# Exploring a minibinder's interface with a mycobacterial DNA-binding protein

The target, a DNA-binding protein from Mycobacterium (possibly one domain): MVAVLREVTAAPFANVRVDPAVTMSLLQRAAKDQATLVISYLDAAGVATQRVVAPITLRGGQLVAFDSSSGRLRDFAIHRITSVVSAHDR

The starting binder, 71 residues long: QSYEEFMRIIMRIIREFIELIRRKNGGAAPGGQTAEAFFDPNIPYTREELNRLLARLIRENKDVLLDIADQ

The site centres on target strands carrying the hydrophobic residues Val52, Ala54, Ile56, Val64, Phe66 and Leu73. Polar neighbours include Gln34, Thr36, Arg59, Ser68 and His88. Two binder helices lie against this surface.

All structures and binding outcomes here are computed predictions, not measurements. Each mutant is built from, and compared with, the baseline, meaning the best design so far. Replacements always refer to the binder.

## 1. I9L+F17M+N51Q

Does the binder bind better with I9L+F17M+N51Q? Yes, it is predicted to.

In the first helix, Leu9 keeps the contact with target Val52. Binder Phe17 lies against target Ala54, Ile56, Phe66 and Leu73, whereas the slimmer Met17 keeps only Phe66. In the second helix, Gln51 gives up asparagine's hydrogen bonds to the target backbone, while binder Ala55 and Ile58 gain contact with target Gln34. Flexible methionine may let the helices settle differently, but no replacement is isolated. This mutant becomes the baseline.

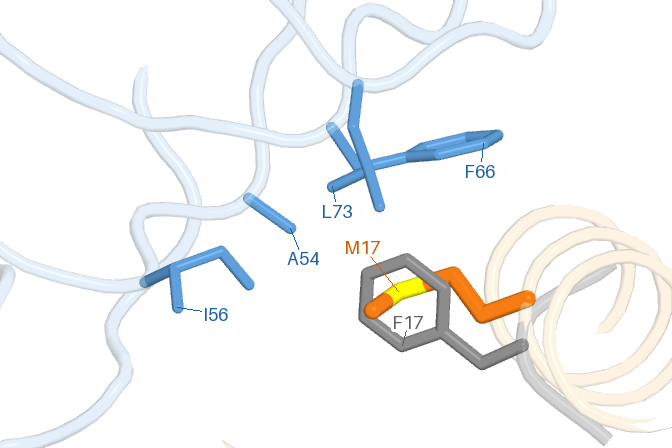
F17M beside target Ala54, Ile56, Phe66 and Leu73, with the old side chain gray, the new one orange and target residues blue. Throughout, dashed lines are the polar contacts of just the one model drawn; the text goes by what most predictions agree on, which may be fewer bonds.

## 2. A29L+A69L

Is A29L+A69L positive, negative or null for affinity? Most likely null, by prediction.

Binder loop position 29 has no lasting target contact either way. Near the end of the second helix, Ala69 only grazes the target, while Leu69 rests on its Val64, Leu73 and Arg74. The added packing brings no evident benefit, so the baseline stays.

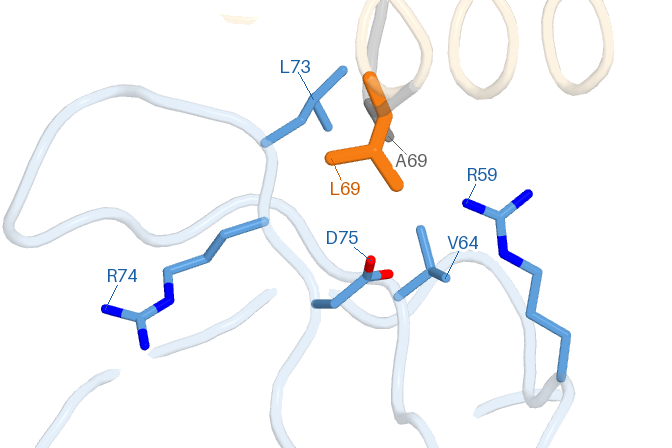
A69L beside target Arg59, Val64, Leu73 and Arg74.

## 3. M17A+L66F+A69I

What is the expected effect of M17A+L66F+A69I? It is expected to diminish binding greatly.

Binder Ala17 still touches target Phe66, with much less side chain to bury. Phenylalanine at binder position 66 trades target Val64 for Thr57, and Ile69 presses on target Ile56, Arg59 and Val64. Binder Leu9 also loses target Val52. Shrinking one helix's face while enlarging the other's may spoil their joint fit. The mutant is dropped.

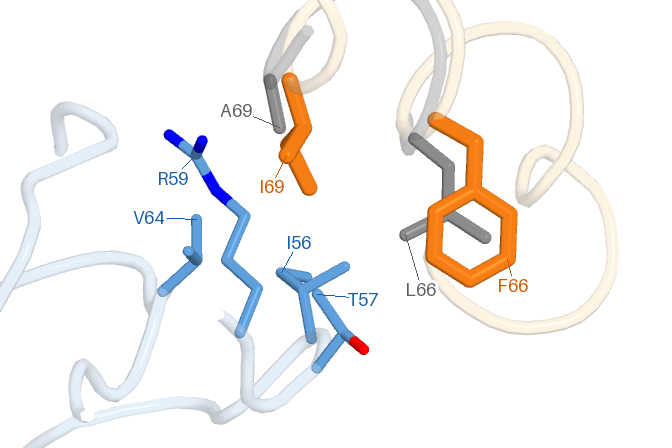
L66F+A69I beside target Ile56, Thr57, Arg59 and Val64, with the old binder laid onto the new pose.

## 4. F6H+R12M

After F6H+R12M, does the binder bind more or less avidly? Apparently neither; modelled binding looks unchanged.

Binder His6 keeps phenylalanine's contacts with target Ala87 and His88 and adds a hydrogen bond to Thr36, which binder Ile10 stops touching. Met12, like the arginine it replaces, merely brushes target Ser68. The baseline stays.

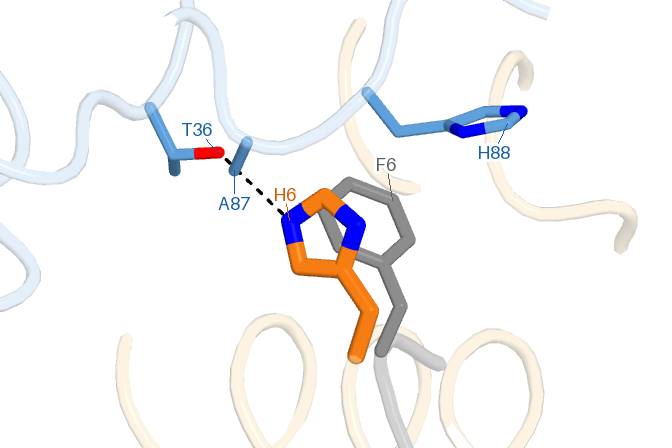
F6H beside target Thr36, Ala87 and His88.

## 5. M17F+R59K+L65M

Does the M17F+R59K+L65M mutant hold onto the target as well as before? No, it is predicted to hold on far less well.

In the baseline, Met17 touches target Phe66, Leu65 covers target Ile56 and Leu73, and binder Arg59 skims target Gln34. The mutant cannot be placed reliably, so its contacts offer no explanation. The starting design accommodates Phe17, which cautions against blaming that ring alone. Nothing is kept.

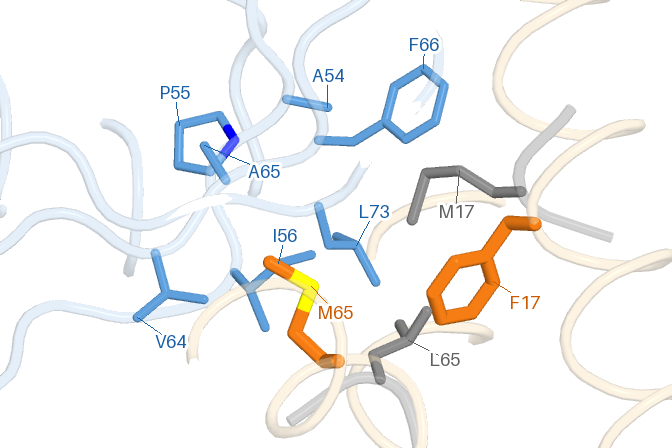
M17F+L65M, laid onto the baseline's pose, near target Ala54, Ile56, Phe66 and Leu73.

## 6. I13M+L54M

Does I13M+L54M make the binder bind better? Yes, predicted binding improves.

Binder Ile13 touches target Phe66 and Ser68. Met13 keeps both and extends to target Val52, Val53 and Ala54. From the second helix, Met54 settles on target Ala54, which leucine hardly reaches. Long, unbranched side chains probably follow this strand surface more closely, although their separate contributions are unknown. Both replacements enter the baseline.

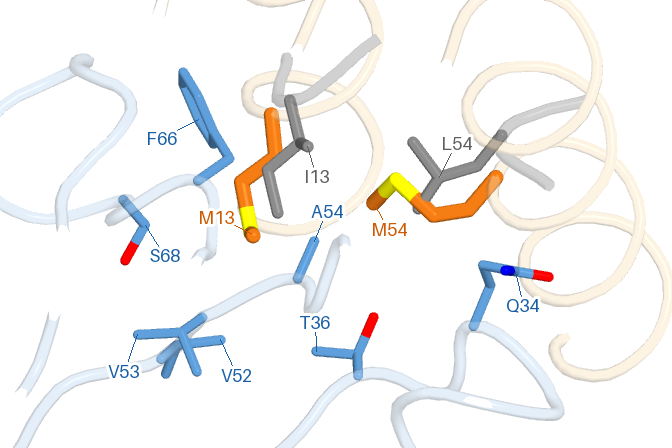
I13M+L54M beside target Val52, Val53, Ala54, Phe66 and Ser68.

## 7. F39I+A55G

How does F39I+A55G rate for affinity: positive, negative or null? Null is the likely outcome, as computed.

Binder loop position 39 makes no stable target contact before or after. Glycine removes the Ala55 methyl group and nearly loses target Gln34, and binder Arg47 loses its hydrogen bond to the backbone of target His88. Neither contact seems essential. The baseline stays.

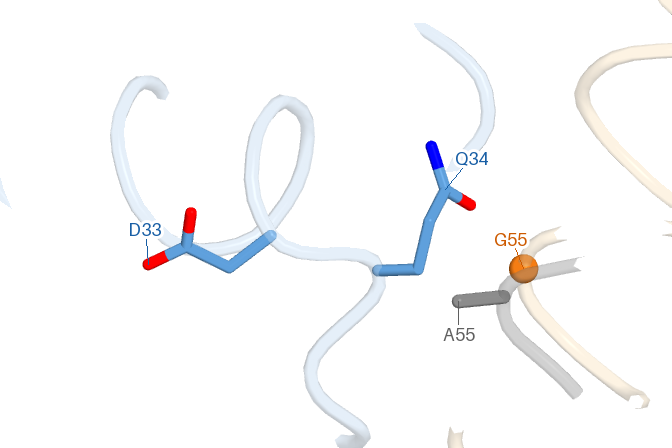
A55G beside target Asp33 and Gln34.

## 8. M13L+A55G+A69D

What should M13L+A55G+A69D do to binding? It is expected to weaken it sharply.

No trustworthy bound arrangement emerges. Leucine may lack the reach of binder Met13 across target Val52 to Ala54, and Asp69 would put a charge near hydrophobic target Val64 and Leu73. A55G, tolerated in mutant 7, is a weaker suspect. The mutant is dropped.

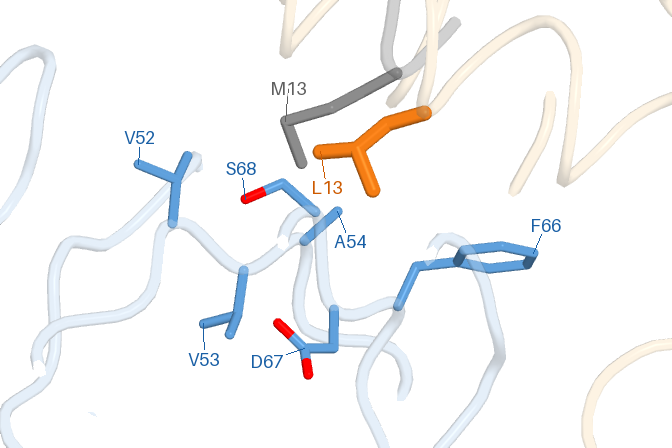
M13L beside target Val52, Val53, Ala54, Phe66 and Ser68.

## 9. F6N+Q51K+L65A

Is binding more or less avid after F6N+Q51K+L65A? Far less avid, the prediction suggests.

In the baseline, Phe6 lies on target Val52 and Ala87, Gln51 on target His88, and Leu65 on target Ile56 and Leu73. The mutant's placement is uncertain. Shortening Leu65 plausibly uncovers hydrophobic surface, but the polar Asn6 and charged Lys51 could contribute. The baseline stays.

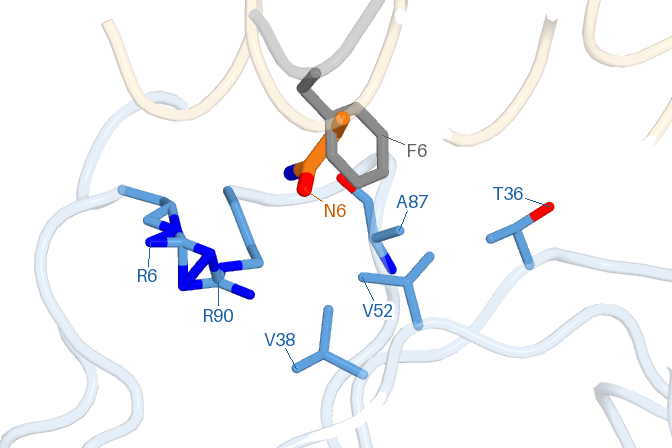
F6N, laid onto the baseline's pose, near target Thr36, Val38, Val52 and Ala87.

## 10. Q1M+F38L

With Q1M+F38L, does the binder hold on as well as before? Yes, just as well in the model.

Both positions lie in binder loops, and neither the old nor the new side chains engage the target steadily, which fits the outcome. Neither replacement is kept.

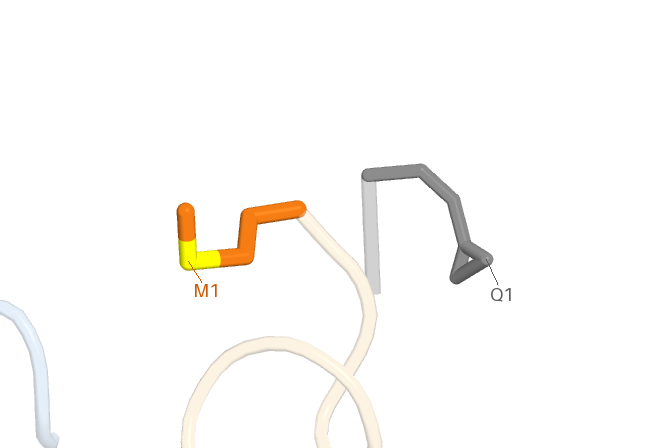
Q1M, with no target residue close enough to draw.

## 11. L9E+M13I+Q51N

Does the binder bind better with L9E+M13I+Q51N? No, it is predicted to bind worse.

Binder Glu9 keeps target Val52 and adds a hydrogen bond to Ser68. However, Ile13 loses methionine's contacts with target Val52, Val53 and Ala54, Asn51 leaves target His88, and binder Leu65 comes off target Ile56. The lost packing seems to outweigh the new bond. The baseline stays.

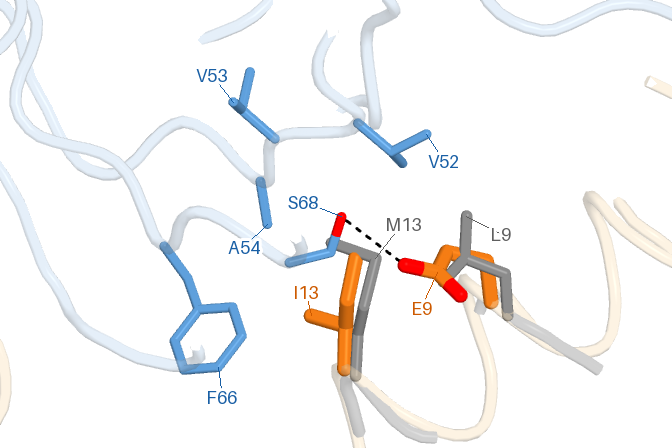
L9E+M13I beside target Val52, Val53, Ala54, Phe66 and Ser68.

## 12. F6M+I10E

Would F6M+I10E be positive, negative or null for affinity? The prediction is most likely null.

Binder Met6 covers target Val52 and Ala87, as phenylalanine does. Glu10 preserves isoleucine's contact with target Thr36 and hydrogen-bonds to Thr36 and His88. These polar partners may accommodate the charge without rewarding it. The baseline stays.

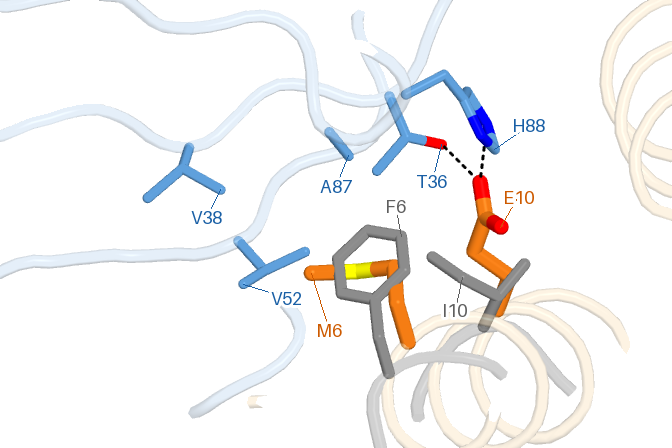
F6M+I10E beside target Thr36, Val52, Ala87 and His88.

## 13. R12P+R47M+A55I

What effect is expected from R12P+R47M+A55I? Binding is expected to fall steeply.

Binder Arg12 scarcely touches the target, but proline lacks a backbone hydrogen-bond donor and may distort the first helix. Consistent with this, the binder shifts, and its Phe6, Ile10 and Met13 lose target Ala87, Thr36 and Val52, respectively. Met47 also loses arginine's hold on target His88, while Ile55 stays on target Gln34. No single cause is isolated, and the mutant is dropped.

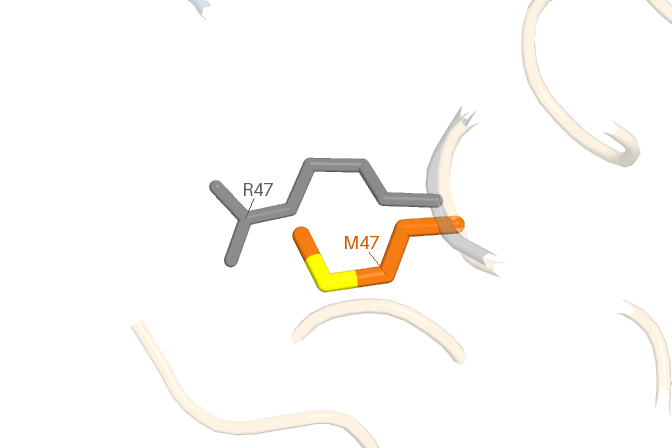
R47M, with the old binder laid onto the new pose and no target residue close enough to draw.

## 14. M13I+A55G+A69L

After M13I+A55G+A69L, does the binder bind more or less avidly? Less avidly, it seems from the model.

Binder Ile13 loses target Val52 and Val53, Gly55 nearly leaves target Gln34, and Leu69 lies against target Val64, Leu73 and Arg74. Because A55G and A69L each appear in an earlier neutral mutant, losing Met13 is the likeliest cause, though a combined effect is possible. The baseline stays.

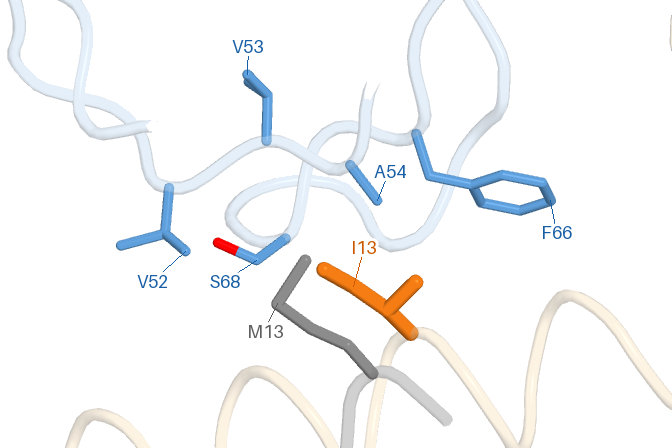
M13I beside target Val52, Val53, Ala54, Phe66 and Ser68.

## 15. F6Q+E16N

Does the F6Q+E16N mutant hold on as well as the baseline? Yes, its predicted hold is just as good.

Binder Gln6 gives up phenylalanine's packing and only skims target Ala87 and His88. Asn16 touches target Phe66 as glutamate does, suggesting that this contact needs no charge. Neither replacement is kept.

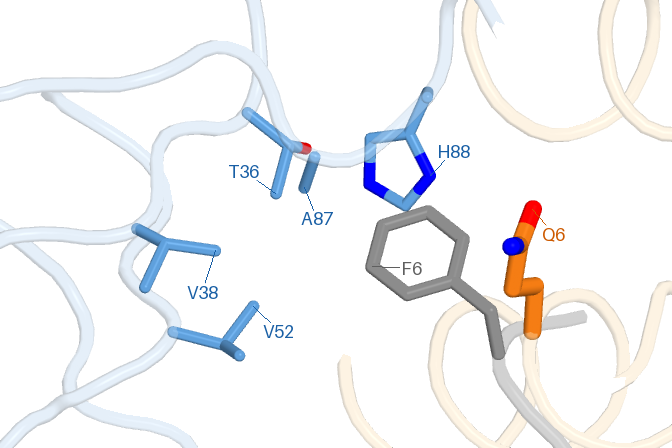
F6Q beside target Thr36, Val52, Ala87 and His88.

## 16. E16M+M17Y+L66A

Is binding better with E16M+M17Y+L66A? No, it is predicted to be far worse.

The baseline's Glu16 and Met17 meet target Phe66, and its Leu66 covers target Ile56, Thr57 and Val64. The mutant yields no dependable complex. Alanine may leave that patch uncovered, and tyrosine may crowd the space around binder position 17. The mutant is dropped.

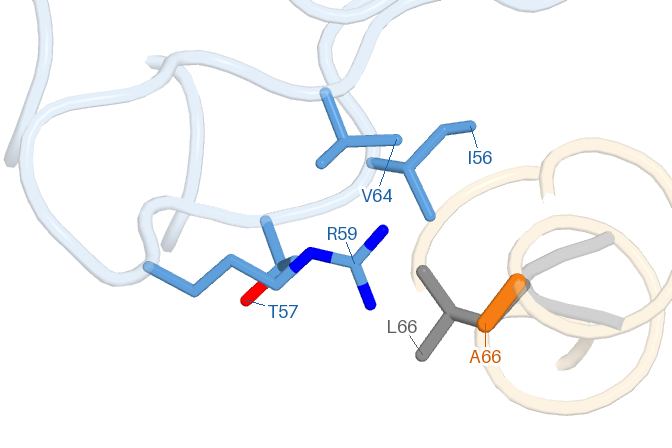
L66A, laid onto the baseline's pose, beside target Ile56, Thr57, Arg59 and Val64.

## What this target wants

The best design is mutant 6, which carries I9L+I13M+F17M+N51Q+L54M. Its interface is confidently modelled, and it is predicted to bind better than the start.

Its sequence: QSYEEFMRLIMRMIREMIELIRRKNGGAAPGGQTAEAFFDPNIPYTREELQRLMARLIRENKDVLLDIADQ

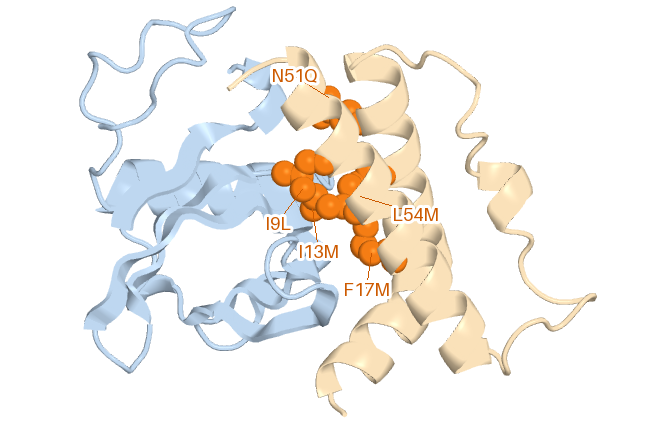
The final complex, with the target pale blue, the binder pale orange and side chains that differ from the start as orange spheres.

The predictions favor flexible hydrophobic side chains over the target's strands: binder Met13 spanning target Val52 to Ala54 and Phe66, Met17 on target Phe66, and Met54 on target Ala54. They also favor keeping leucines at binder positions 65 and 66, over target Ile56, Val64 and Leu73. Every mutant that replaces Met13, Met17, Leu65 or Leu66 fares worse, though always alongside other replacements. Binder Ile58, Lys62 and Ile68 add packing, and Asp70 forms a salt bridge with target Arg59, but these positions are untested.

Binder position 6 accepts histidine, methionine or glutamine, and the tested loop positions appear indifferent. Extra hydrogen bonds to target Thr36 or His88 bring no predicted gain. The predictions argue, tentatively, against branched side chains at binder position 13, rings or alanine at 17, truncation at 65 or 66, phenylalanine at 66, aspartate at 69 and proline within the first helix.